A nanobody against a copper-binding protein

Methionine, with its flexible, sulfur-bearing side chain, is the signature residue of this site on the target, a copper-binding protein. Several lie close together, flanked by acidic and basic residues.

The target sequence: MKSLIKLTLATALAIGTVSGAFAQEFTKATVKKVDAKAKKVTLIHEELKSLEMPAMTMVFRVQDDAILEKLKEGANVEFVAERVNGKLTVTQVK

The starting nanobody: DVQLQASGGGSVQAGGSLRLSCVASQNVSVFPFTGWYRQVPGSQRERVALIGPDFTEYAGSVEGRFTISRDNAKNSIYLQMNNLKPEDSAVYYCRAVDDGDYWGQGTQVTVSS

Numbering runs sequentially along each chain and follows no antibody scheme. All structures and binding changes here come from a computer model judging predicted interfaces, not from measurement.

At the start, binder F33 rests on target M53, M56 and M58, while the binder's framework residues R45 and R47 pair with target E52 and E47. Each variant is compared with the parent, the best design so far.

Binder F55, in CDR2, lies against target M56. What does adding a hydroxyl, F55Y, do? Prediction: binding is unchanged, and the parent stays. Tyrosine still rests on M56, and the hydroxyl appears to add little.

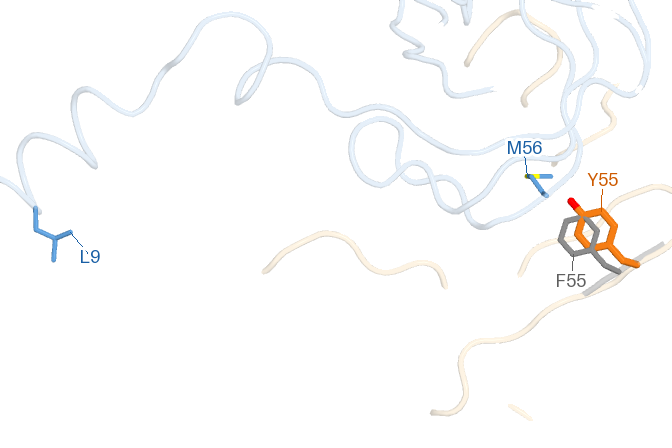
F55Y near target L9 and M56, with the old side chain gray, the new one orange and target residues blue. Here and below, any dashes link polar atoms that lie close in one sampled model; a bond that most other predictions lack is treated as absent in the text.

Binder Y58, also in CDR2, has no steady contact with the target. What happens with Y58W? Prediction: the variant ranks about the same and is set aside. Tryptophan finds no lasting partner either, although binder R47 gains a hydrogen bond to the target's M53 backbone.

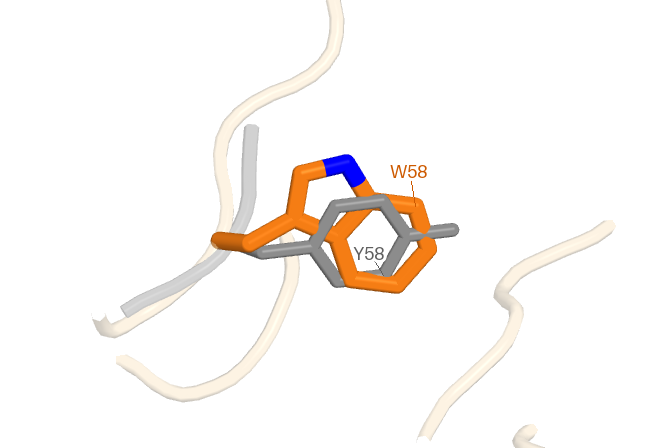
Y58W, with no target residue near enough to draw.

In CDR3, binder D99 forms salt bridges with target K40 and R61, packs against R61 and hydrogen-bonds backbone to backbone with L88. How does D99R fare? Prediction: binding is reduced, so aspartate stays. The backbone bond survives, but the salt bridges vanish and arginine sits against positively charged K40, probably turning attraction into repulsion.

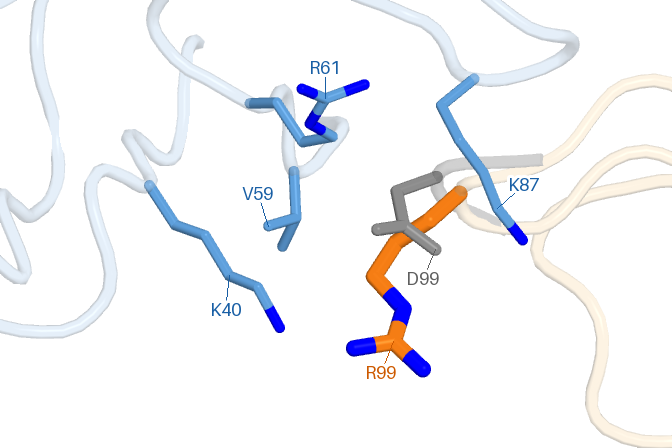
D99R among target K40, V59, R61 and K87.

Binder D101, in CDR3, leans on target R83, forms a salt bridge with it and shares a backbone hydrogen bond with target G86. What comes of lengthening it, D101E? Prediction: binding is improved, and this variant becomes the parent. The pose shifts: glutamate keeps its hold on R83, the G86 bond goes, and binder R45 comes close to R83. The longer acid may reach R83 more comfortably, though the contacts alone do not explain the gain.

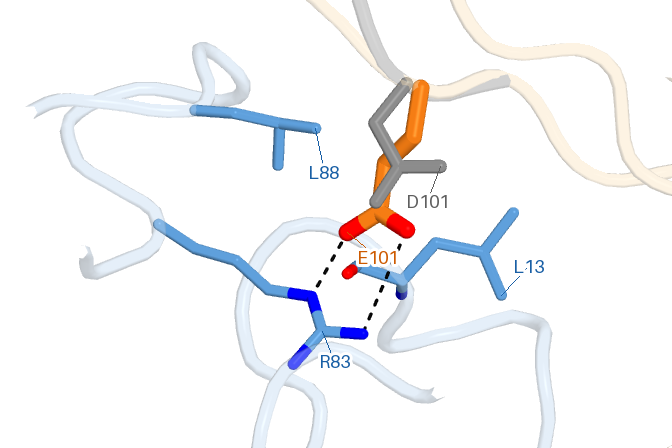
D101E near target L13, R83 and L88, with the old binder laid onto the new pose.

Binder R95, in CDR3, hydrogen-bonds to the backbone of target L51 and E52, yet sits near the like charge of target R83. What follows from R95V? Prediction: affinity is far lower, and arginine is retained. Valine makes no steady contact, the pose shifts, and binder R45 and R47 lose their salt bridges to target E52 and E47. R95's hydrogen bonds seem to hold the wider interface in place.

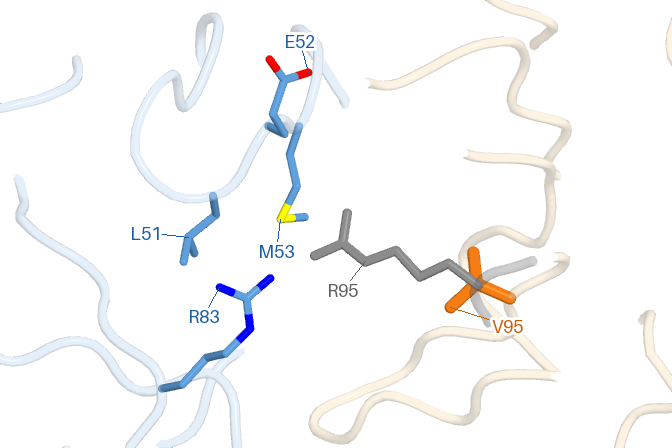
R95V with target L51, E52, M53 and R83.

Back at binder F55, over target M56, what does the larger ring of F55W do? Prediction: the variant is expected to be a stronger binder and takes over as parent. Yet tryptophan only grazes M56, so the contacts leave this improvement unexplained.

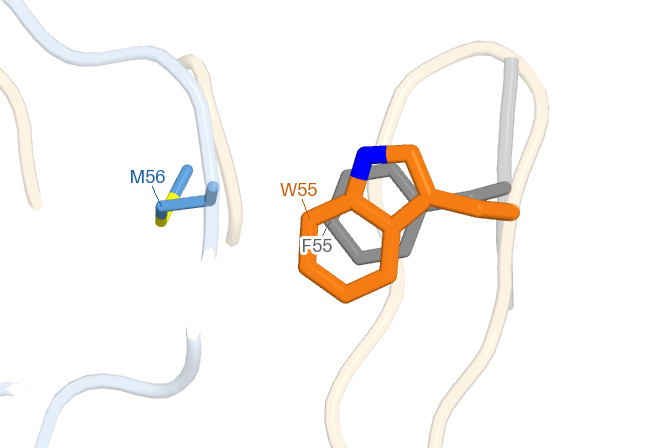
F55W beside target M56.

Binder L50, in CDR2, sits against P54 in a target loop. How does L50W compare? Prediction: it ranks far worse, and leucine stays. Tryptophan still meets P54, and binder F33 now does too, but binder R47 loses its packing there. The bulky ring may crowd its neighbors.

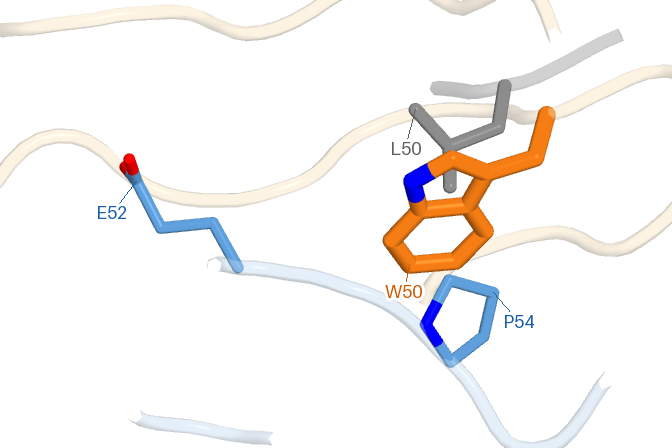
L50W near target E52 and P54.

Binder D99 still bridges to target K40 and R61. What about D99E? Prediction: affinity holds level, leaving the parent in place. Glutamate keeps the salt bridges and the backbone bond to target L88, and also packs against K40. Either length of acid appears to serve.

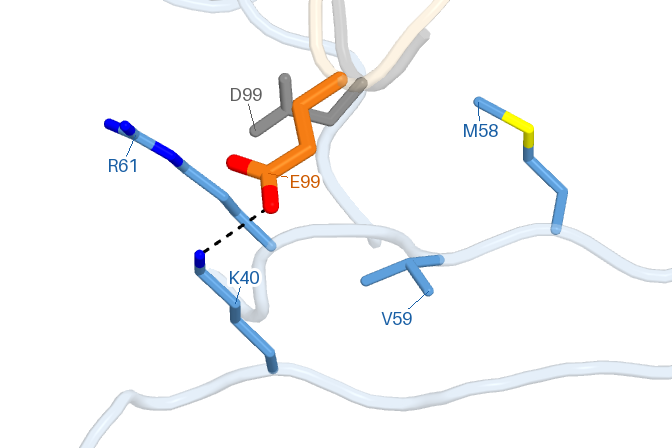
D99E among target K40, M58, V59 and R61, with the old binder laid onto the new pose.

And if that same aspartate, paired with target K40 and R61, becomes aromatic through D99Y? Prediction: a weaker binder is expected, so the mutation is dropped. Tyrosine lies against target K40 and K87 and keeps the backbone bond, but makes no salt bridge. Together, the variants here suggest that negative charge is what counts.

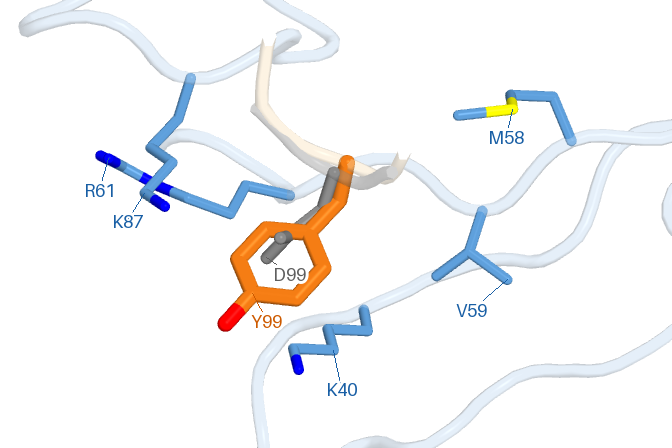
D99Y among target K40, M58, V59, R61 and K87.

In CDR1, binder P32 rests on target M58. What is the effect of P32A? Prediction: affinity is higher, making this the new parent. Alanine only brushes target M56 and M58, while binder V97 settles against M58. Removing proline's rigid ring may let the loops sit more favorably.

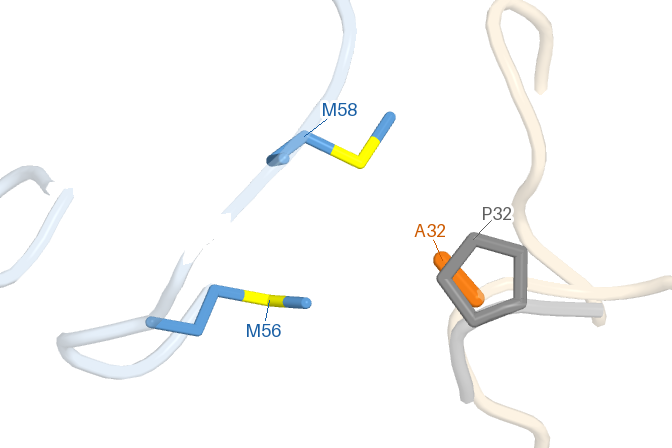
P32A near target M56 and M58.

Binder E101 packs against target R83 and pairs with its charge. Where does E101P lead? Prediction: binding is greatly reduced, and glutamate remains. The model cannot place this variant with confidence, so its contacts cannot be read. Proline removes the charge and constrains the CDR3 backbone, and either could be responsible.

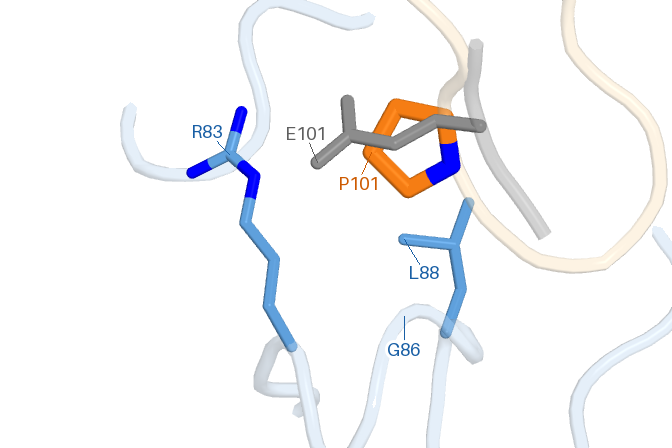
E101P laid onto the earlier design's pose, near target R83, G86 and L88.

Binder L50 still touches target P54. What does the smaller side chain of L50V bring? Prediction: the ranking barely moves, and the parent stands. Valine keeps the contact, and binder W55 now reaches P54 too. This position seems to tolerate less bulk far better than more.

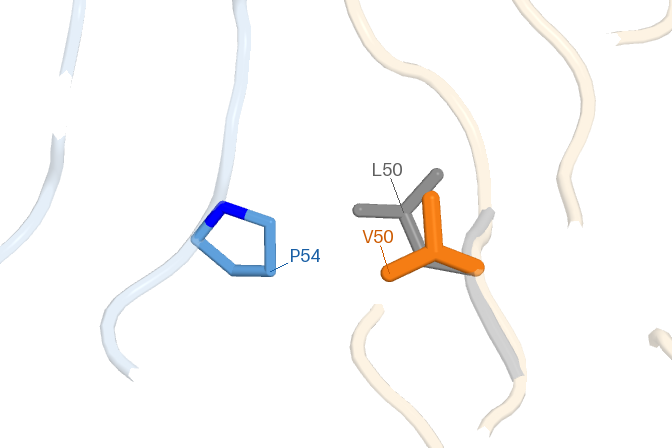
L50V beside target P54, with the old binder laid onto the new pose.

Binder T34, in CDR1, has no lasting contact with the target. What does T34R change? Prediction: binding is much the same, so threonine stays. Arginine makes no steady contact either, which probably leaves its charge little to do.

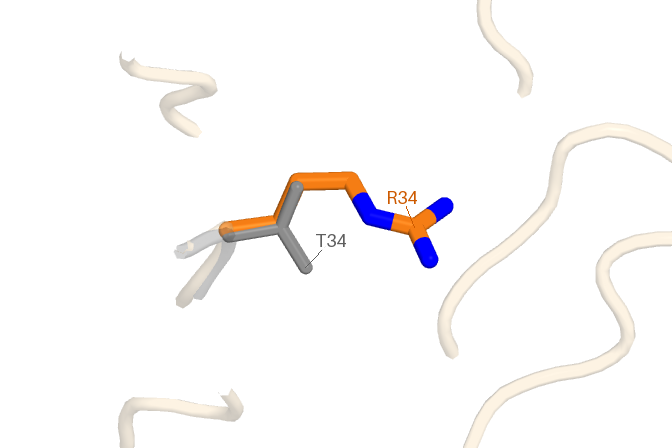
T34R, with no target residue close enough to show.

Binder Y102, in CDR3, hydrogen-bonded to target K87 at the start but only skims it in the parent. How does removing its hydroxyl, Y102F, turn out? Prediction: affinity is unchanged, and the mutation is not kept. Phenylalanine has no steady contact, suggesting that the light touch contributes little.

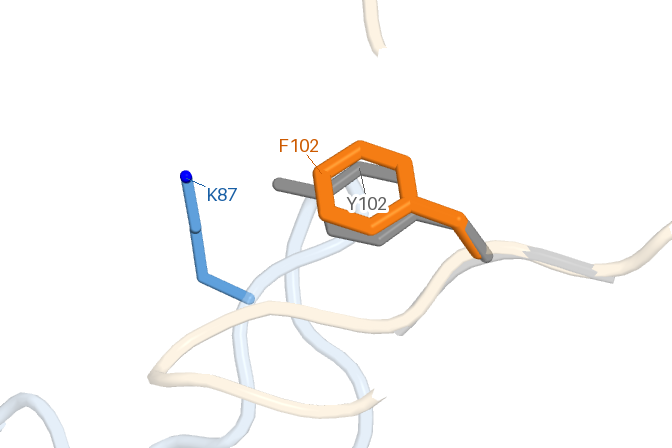
Y102F near target K87.

Binder R95 still bonds to the backbone of target L51 and E52. What happens with a short polar residue, R95N? Prediction: a much weaker binder is expected, and arginine stays. Asparagine makes no steady contact, the pose shifts, and the salt bridge to target E52 passes from binder R45 to R47. As with valine, the likely problem is reach, which polarity alone cannot replace.

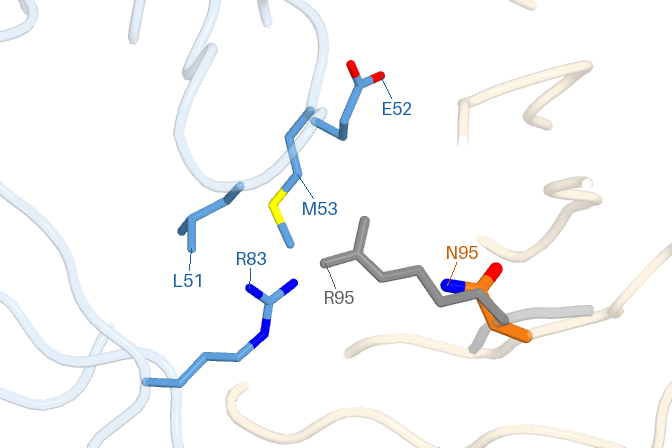
R95N with target L51, E52, M53 and R83.

Binder V97, in CDR3, lies against target M58. What does trimming it, V97A, do? Prediction: it ranks alongside the parent, which is retained. Alanine scarcely reaches M58, but binder A32 now packs there, perhaps compensating.

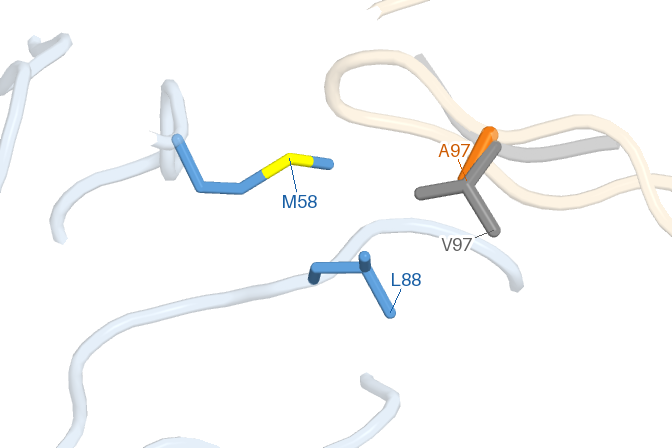
V97A near target M58 and L88.

The best design overall carries D101E, F55W and P32A. It ranks far better than the start, and its predicted interface is confident.

Its sequence: DVQLQASGGGSVQAGGSLRLSCVASQNVSVFAFTGWYRQVPGSQRERVALIGPDWTEYAGSVEGRFTISRDNAKNSIYLQMNNLKPEDSAVYYCRAVDDGEYWGQGTQVTVSS

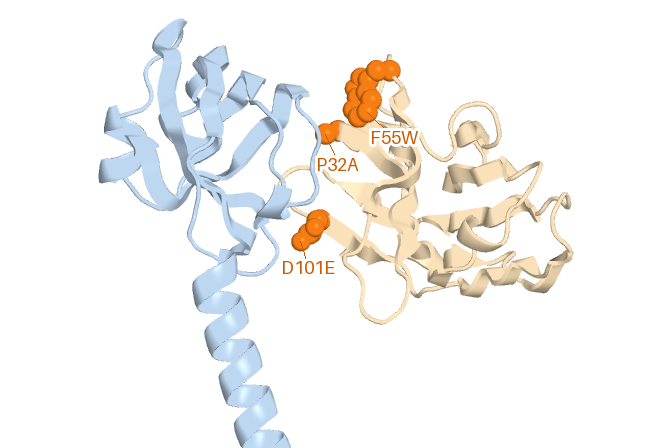
The final complex, with the target pale blue, the binder pale orange and the side chains that differ from the start as orange spheres.

What, then, does this target want? The predictions favor acidic CDR3 residues facing its basic patch: aspartate or glutamate at binder 99 for target K40 and R61, with K87 joining in the final model, and glutamate at binder 101 for target R83. They favor arginine at binder 95, long enough to hydrogen-bond to the backbone of target L51 and E52. Binder R45 and R47 pair with the target's acids and F33 covers target M53 and M56, though these binder positions go untested.

Around the target's methionines and P54, the predictions favor alanine over proline at binder 32, tryptophan at 55, and modest aliphatic side chains at 50 and 97. The mutations tried at binder 34, 58 and 102 make little difference. The choices to avoid in the binder, by these predictions, are losing the acid at 99, proline at 101, a short side chain at 95 and a bulky ring at 50.